Substitutions in a minibinder against a DksA/TraR zinc finger protein

The target is a zinc finger DksA/TraR C4-type domain-containing protein from Katanobacteria, possibly one domain of it, and the binder has 85 residues. All structures and binding outcomes here are computed, not measured.

Target sequence: MKAYLSKQFIEGIKKTLVAEEERLVKEQEELTKQDPYLNPERSSARTAEFVEEASEDLGHERVEVEKGLLGKLLIDTRHALSKIKSGKYGICENCGQWIDRARLEAFPQARYCLDCEKKLAPETS

Starting design: NNSSSFSRPSLKEIELLIVALRPNPEAYKRQVRFVKLAIRPHLAFSSKEEKKEAIKKLRKLARRREKKNPKAIKRILKFLDEVEQ

In silico complex, binder last:
């Protein structure tokens, strides 16, 4: 019987995570440079194009959400790479059961199975 | 090491990313990419029924924005079709 996660599956995941880490770091740098509230010289052309007031407020809130997402994903990406190195990739960190393969394909950085995620993340219950 | 080990983008945060899309030709592809990055973990931690409901809401929101941002919305709708199966 083959292992739950094949060697080829894990190698594909590793390549994805390495590329994702590099992309996330670049996205952080780009987000800082392109934020109209953080770089007035770059934002003046966009402001001169007269973006209405509500649009600019949403732009700042959007950037805040993007910053949070990048931070969380980068931490989780590096953690997933560490799990691959230690041979623990795909194992739920709370209950020790395997995380569904489909879940790992959709989100390679997953740390918990669905049941544990629901138990530990009351915001979504 | 951080205490926040379970955080995923909420449906409301994903909706904000869609509403805040701009027709800026240099930025909209990156903004769509962030929408996708937020959708994946949200759905990965959703039950089958929650996933179906979230995709329905996001598809409806995206379609209301289609005239304002046709290229970005087309990409988002295609992605929602891909993750629904």
């Amino acid at each position: 019987m083959k292992a739950y996660l094949s060697k080829q599956f894990i190698e594909g995941i590793k390549k994805t995570l390495v590329a994702e880490e590099e992309r996330l770091v670049k996205e952080q740098e780009e987000l800082t440079k392109q934020d109209p509230y953080l770089n007035p010289e770059r934002s003046s052309a966009r402001t001169a194009e007269f973006v209405e007031e509500a649009s600019e407020d949403l732009g700042h809130e959007r950037v805040e959400v993007e910053k949070g997402l990048l931070g969380k994903l980068l931490i989780d990406t590096r953690h997933a790479l560490s799990k691959i190195k230690s041979g623990k990739y795909g194992i739920c960190e709370n209950c020790g059961q395997w995380i569904d393969r489909a879940r790992l394909e959709a989100f390679p950085q997953a740390r918990y199975c669905l049941d544990c995620e629901k138990k530990l993340a009351p915001e979504t219950s | 090491n951080n205490s926040s080990s379970f955080s995923r983008p909420s449906l409301k945060e994903i909706e904000l990313l869609i509403v805040a899309l701009r027709p800026n030709p240099e930025a909209y592809k990156r903004q769509v990419r962030f929408v996708k990055l937020a959708i994946r973990p949200h759905l990965a931690f959703s039950s089958k029924e929650e996933k179906k409901e979230a995709i329905k809401k996001l598809r409806k929101l995206a379609r209301r924005r289609e005239k304002k941002n046709p290229k970005a919305i087309k990409r988002i709708l295609k992605f929602l079709d891909e993750v629904e199966q």

The starting design sits on the target mainly through two helices. In binder helix 1, E13, L16, L17, V19 and A20 lie along the target stretch from L58 to E66. In helix 2, R30 and R33 form salt bridges with target E66 and E27, F34 and L37 cover target L70 and L73, and P41, A44 and F45 reach the area around target R103 and F107. Each step modifies the running best, initially this design.

Step 1 evaluates A20D+P41N, which is predicted to hurt binding. Binder A20 had rested against target L58 and R62, and P41 against target F107; the variant has no reliable placement. Both substitutions put polar groups against largely nonpolar surface, a plausible cost, but their effects cannot be separated.

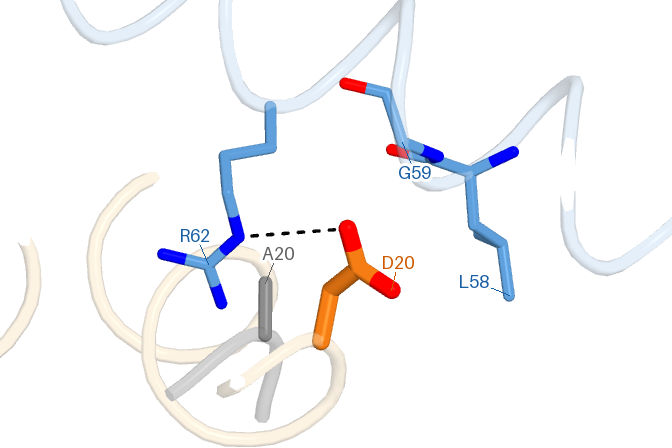
A20D beside target L58, G59 and R62, with the old side chain gray, the new one orange and target residues blue. In every panel, a dashed line is a polar contact in that particular model; the text counts only contacts that most of the models share.

In step 2, F34R+A38V is expected to make the binder bind far worse. Binder F34 had lain across target E27, E66 and L70, while A38 only grazed L69, and the variant finds no dependable pose. Arginine might seem suited to the glutamates, but it probably covers the leucine poorly. The larger valine may also contribute.

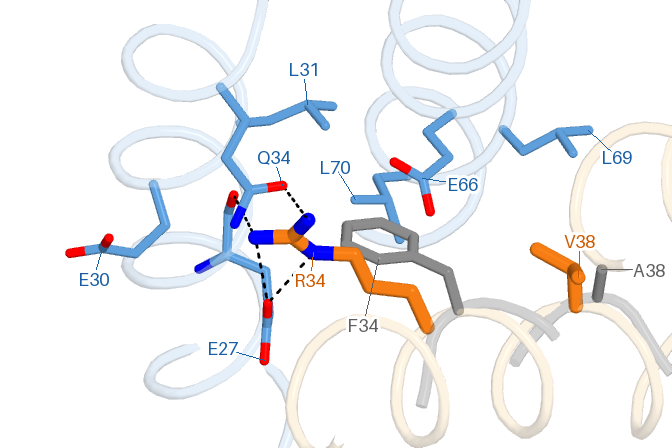
F34R+A38V near target E27, E66, L69 and L70.

In step 3, the binder with Q31M+A44T falls far below the running best in predicted binding. Binder Q31 had leaned on target R62, and A44 had a backbone hydrogen bond to target R103. The new pose is uncertain. Methionine removes a polar group beside a charge, and beta-branched threonine is less comfortable in a helix than alanine, so either could be responsible.

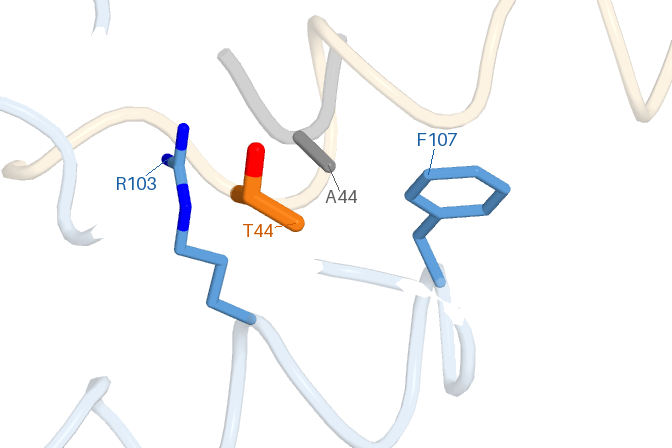
A44T, laid onto the earlier design's pose, beside target R103 and F107.

Step 4 examines L16I+F34M, and the computed result is a gain over the running best. Binder I16 meets target E61 and V65 as leucine did, and M34 keeps the contacts with E27, E66 and L70. Unchanged partners do not explain the gain, though flexible methionine may fit between the glutamates and leucine more easily than a rigid ring. Both substitutions are carried forward.

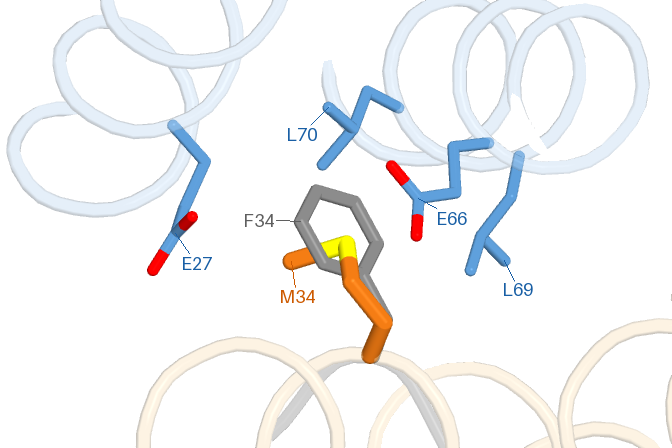
F34M among target E27, E66, L69 and L70.

After R8Q+L17S in step 5, the binder is expected to show a large loss in affinity, and its placement becomes unreliable. Binder R8, in the N-terminal loop, had no lasting target contact, whereas L17 lay against target V65 and E66. Replacing that leucine with a small polar residue is the likelier cause.

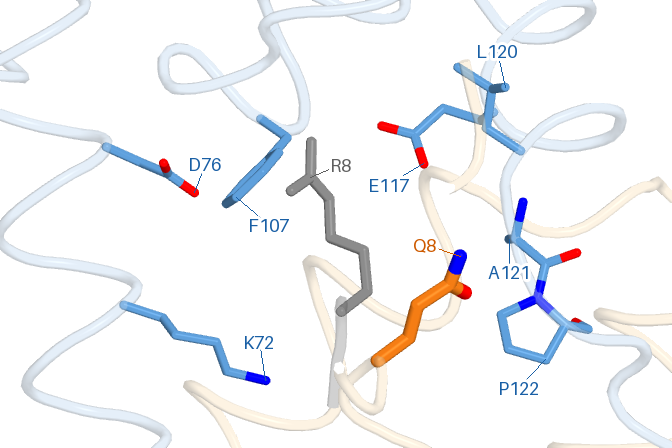
R8Q, laid onto the earlier design's pose, near target K72, D76, F107 and A121.

With S5F+L17A in place at step 6, modelled binding is far weaker than for the running best, again without a settled pose. In the running best, binder S5 touches target R111 and hydrogen-bonds to Y112, a bond phenylalanine's side chain cannot make. Still, consecutive large losses both shorten L17, suggesting that target V65 needs a substantial hydrophobic partner.

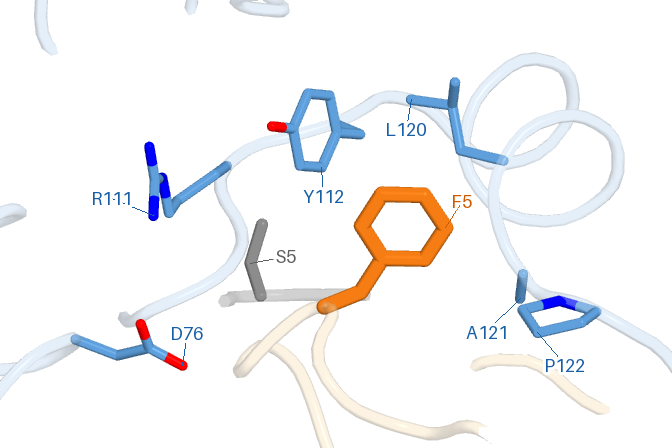
S5F near target D76, R111, Y112 and L120.

Step 7 evaluates V19I, which is predicted neither to help nor to hurt binding. Binder V19 only brushes target L58 in the running best, and isoleucine does the same. The extra carbon apparently finds little to cover, and valine stays.

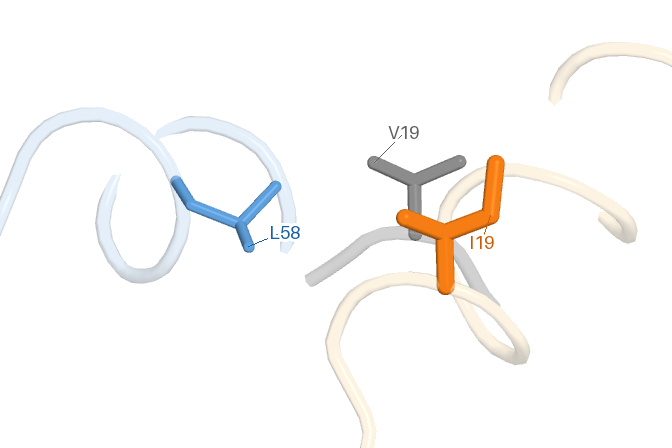
V19I beside target L58.

In step 8, P41A leaves expected binding about the same. Proline's contact with target F107 gives way to glancing contacts between alanine and target L69 and L73, and binder F45 loses touch with R103 and A110. Those lost contacts seem dispensable, or are offset by alanine's better fit in a helix. Proline is retained.

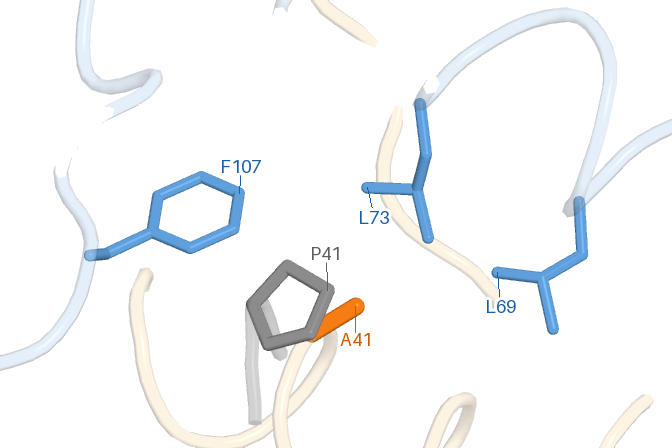
P41A near target L69, L73 and F107.

In step 9, the binder with A20M+F45H is predicted to underperform the running best by a wide margin, and it cannot be placed with confidence. Binder A20 had sat against target L58 and R62, where methionine may be too long. F45 had spread over target R103, F107, A110, C113, L114 and E117, which histidine might fit differently. Neither substitution is isolated.

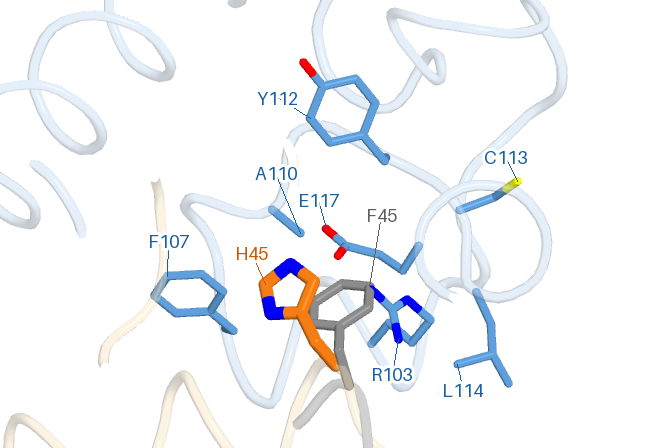
F45H among target R103, F107, A110, C113, L114 and E117.

Step 10 examines S5N+A38V, and the modelled result is a loss. Binder N5 gives up the hydrogen bond to target Y112 and only skims it and R111. V38 meets target L69 as alanine does in the running best, and binder E13 and M34 now reach L69 too, so added contact need not help. A38V keeps a defined pose here, which casts more suspicion on F34R in step 2.

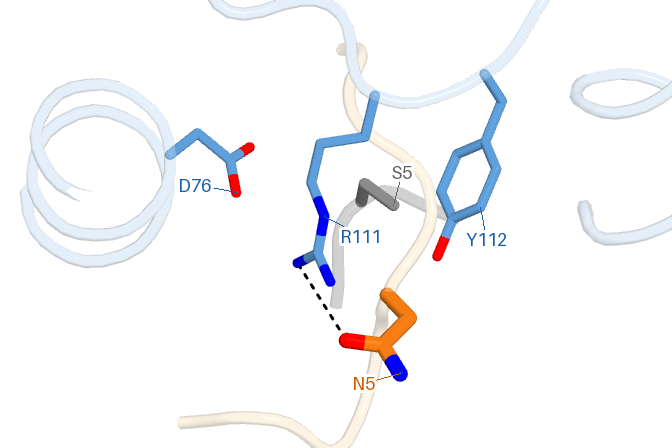
S5N near target D76, R111 and Y112.

After S5N+R8H in step 11, predicted affinity is level with the running best, which stays unchanged. Neither new residue holds a steady target contact, so the bond from binder S5 to target Y112 disappears at no evident cost. That points toward A38V as the problem in step 10, perhaps through crowding, unless H8 compensates here.

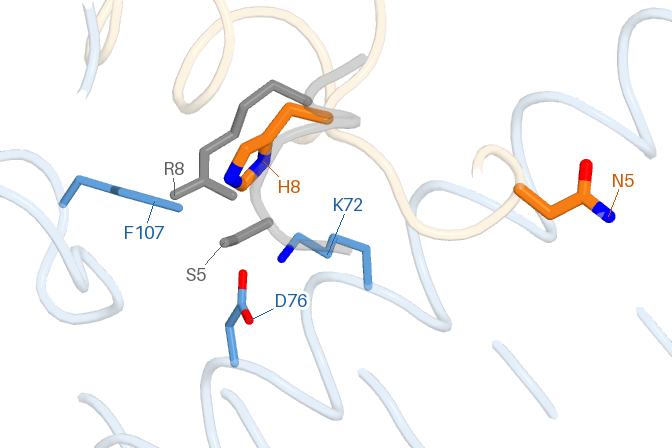
S5N+R8H, with the old binder laid onto the new pose, near target K72, D76 and F107.

With L37K+P41S in place at step 12, computed binding is far weaker and no clear pose emerges. Binder L37 had covered target L73, and P41 had met F107. Since alanine was tolerated at 41, the charge placed against L73 is the stronger suspect, although serine's polarity may matter too.

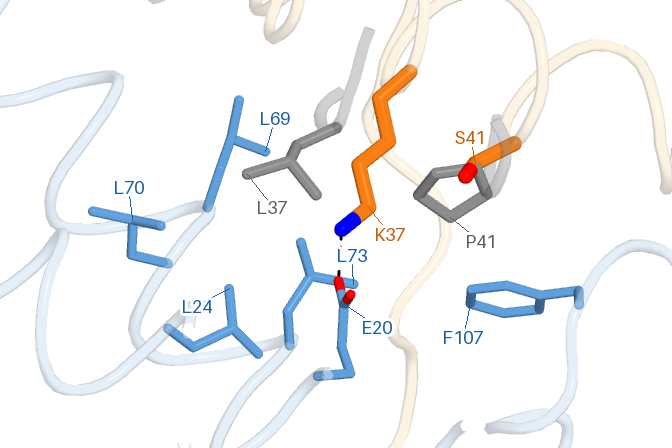
L37K+P41S near target L69, L70, L73 and F107.

Step 13 evaluates F6L+S7T, which makes little difference to predicted binding and is not kept. Binder F6 had rested on target Y112 and L120, while leucine only grazes K72 and Y112. Position 7 trades a faint contact with target K72 for one with D76. This part of the loop appears to contribute little.

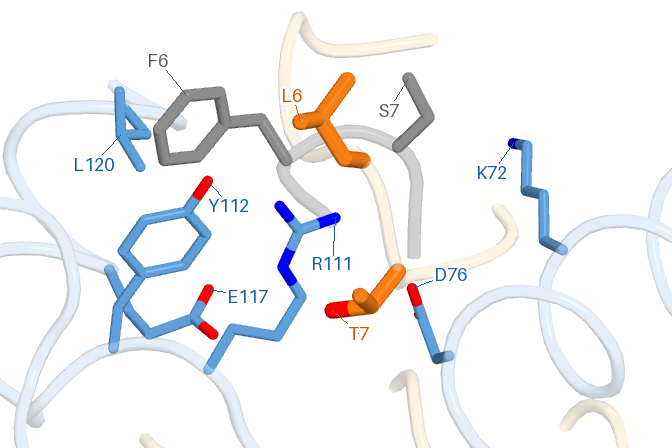
F6L+S7T near target K72, D76, Y112 and L120.

In step 14, F45N is predicted to make the binder bind better. The broad contact of binder F45, from target R103 and F107 through to E117, shrinks to a hydrogen bond with R103 and a contact with E117. A compact amide plausibly suits these charged neighbors better than a large ring. The substitution is made alone, so the credit is its own, and it is carried forward.

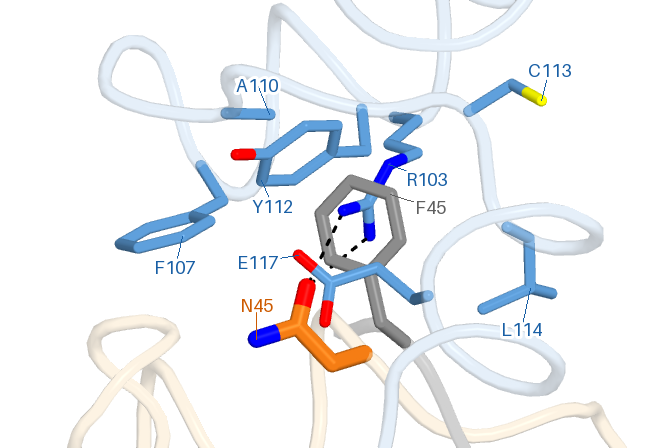
F45N among target R103, F107, L114 and E117.

In step 15, the binder with R22H+R40N underperforms the running best in modelled binding. Binder R22 had formed a salt bridge with target E53 despite lying near the like charge of R62; histidine simply rests against R62. Position 40 has no regular target partner before or after, and binder F6 gains a contact with E117. The lost salt bridge may outweigh the relieved repulsion, though R40N could also matter.

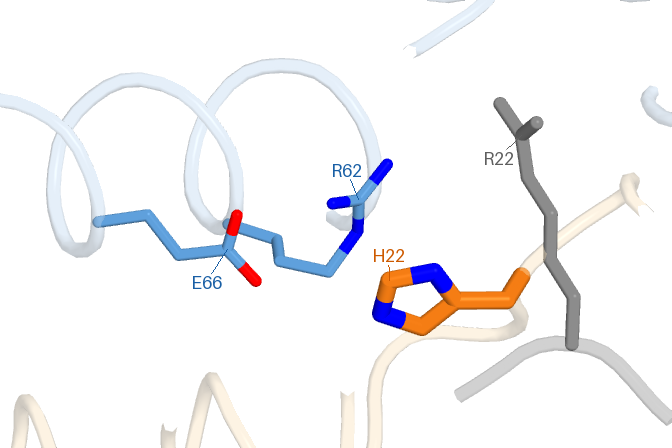
R22H, with the old binder laid onto the new pose, near target R62 and E66.

Step 16 examines I16Y+R33H, and the predicted result is a loss. The binder adopts a different pose: position 16 leaves target E61 and V65, and tyrosine instead meets L69, K72, L73 and F107 and hydrogen-bonds to D76. Binder H33 lacks arginine's salt bridge to target E27. The new contacts belong to a rearranged complex and apparently do not repay what is lost.

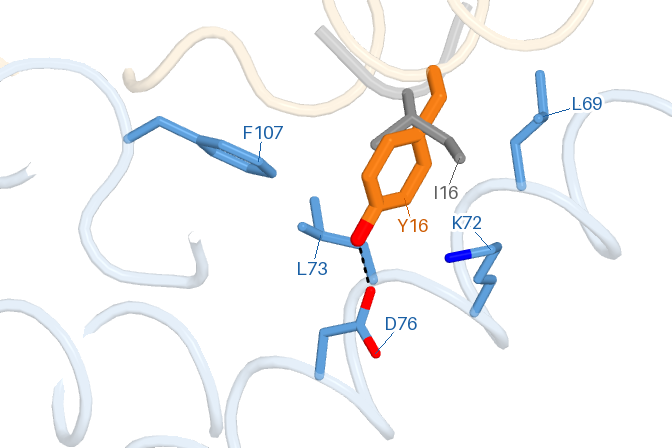
I16Y, with the old binder laid onto the new pose, near target L69, K72, L73, D76 and F107.

After R8H+S47D in step 17, the binder is expected to gain affinity. Binder R8 had only brushed target A121, whereas H8 settles against K72 and F107 and hydrogen-bonds to D76. D47 turns serine's slight contact with target L114 and K118 into a salt bridge with K118, while binder L17 loses contact with E66. Both new residues complement their neighbors, but R8H made no steady contact in step 11, so its role may depend on context. Both are carried forward.

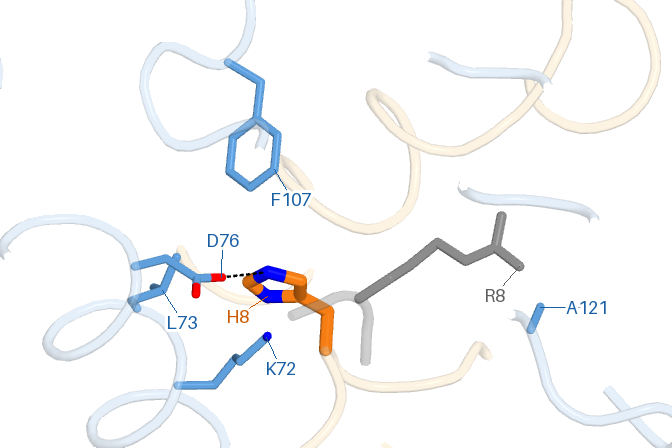
R8H near target K72, L73, D76 and F107.

With M34F+V35A in place at step 18, predicted binding is far weaker. Binder F34 meets the same target E27, E66 and L70 as methionine, and position 35 has no stable target contact either way. However, binder R30 loses its salt bridge and backbone hydrogen bond to target E27 and its contact with L31, while N45 gains a contact with F107. The ring may displace R30, consistent with step 4, but V35A could instead disturb the binder's own packing.

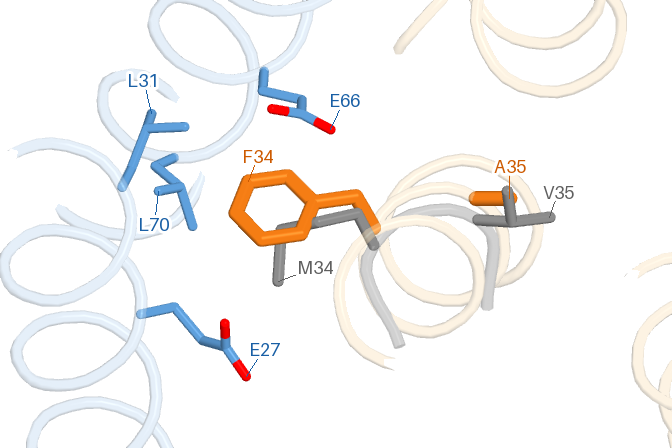
M34F+V35A near target E27, L31, E66 and L70.

Step 19 evaluates P23K, which is predicted to leave binding essentially unchanged. Neither residue at this binder loop position engages the target steadily, so the added charge has no evident partner there. Proline stays.

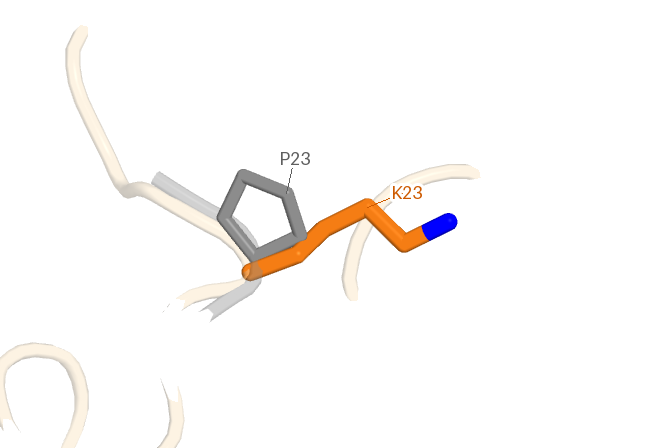
P23K, with no target residue close enough to be drawn.

The overall best is the design from step 17, carrying R8H+L16I+F34M+F45N+S47D. It is predicted to bind far better than the start, with a confidently modelled interface.

Final design: NNSSSFSHPSLKEIEILIVALRPNPEAYKRQVRMVKLAIRPHLANSDKEEKKEAIKKLRKLARRREKKNPKAIKRILKFLDEVEQ

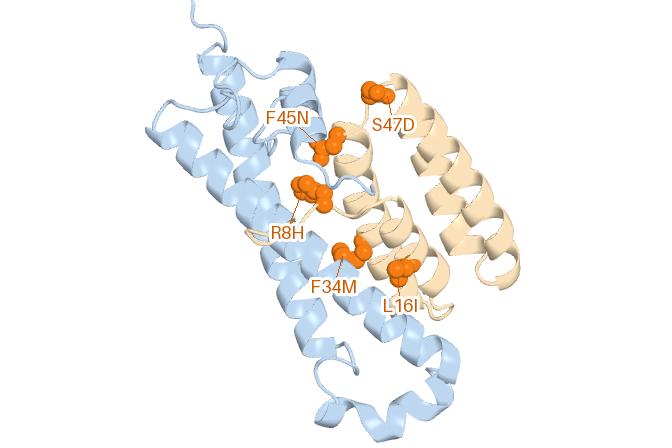
The final complex, with the target pale blue, the binder pale orange and side chains that differ from the start as orange spheres.

The predictions favor a hydrophobic center over target V65, L69, L70 and L73, supplied by binder I16, L17, M34 and L37, with small alanines at binder 20 and 38 facing target L58 and L69. Around it they favor matched polar groups: binder R30 and R33 at target E27, H8 at target D76, N45 at target R103, and D47, joined by E50, at target K118. Asparagine at 45 is the clearest preference, since most others are inferred from paired substitutions. Binder positions 6, 7, 19 and 23 tolerate the changes tried, and 41 accepts alanine. The predictions argue against shortening L17, putting charge at 34 or 37, enlarging 20 or 38, placing a large ring at 16 or 34, and giving up the arginines at 22 and 33.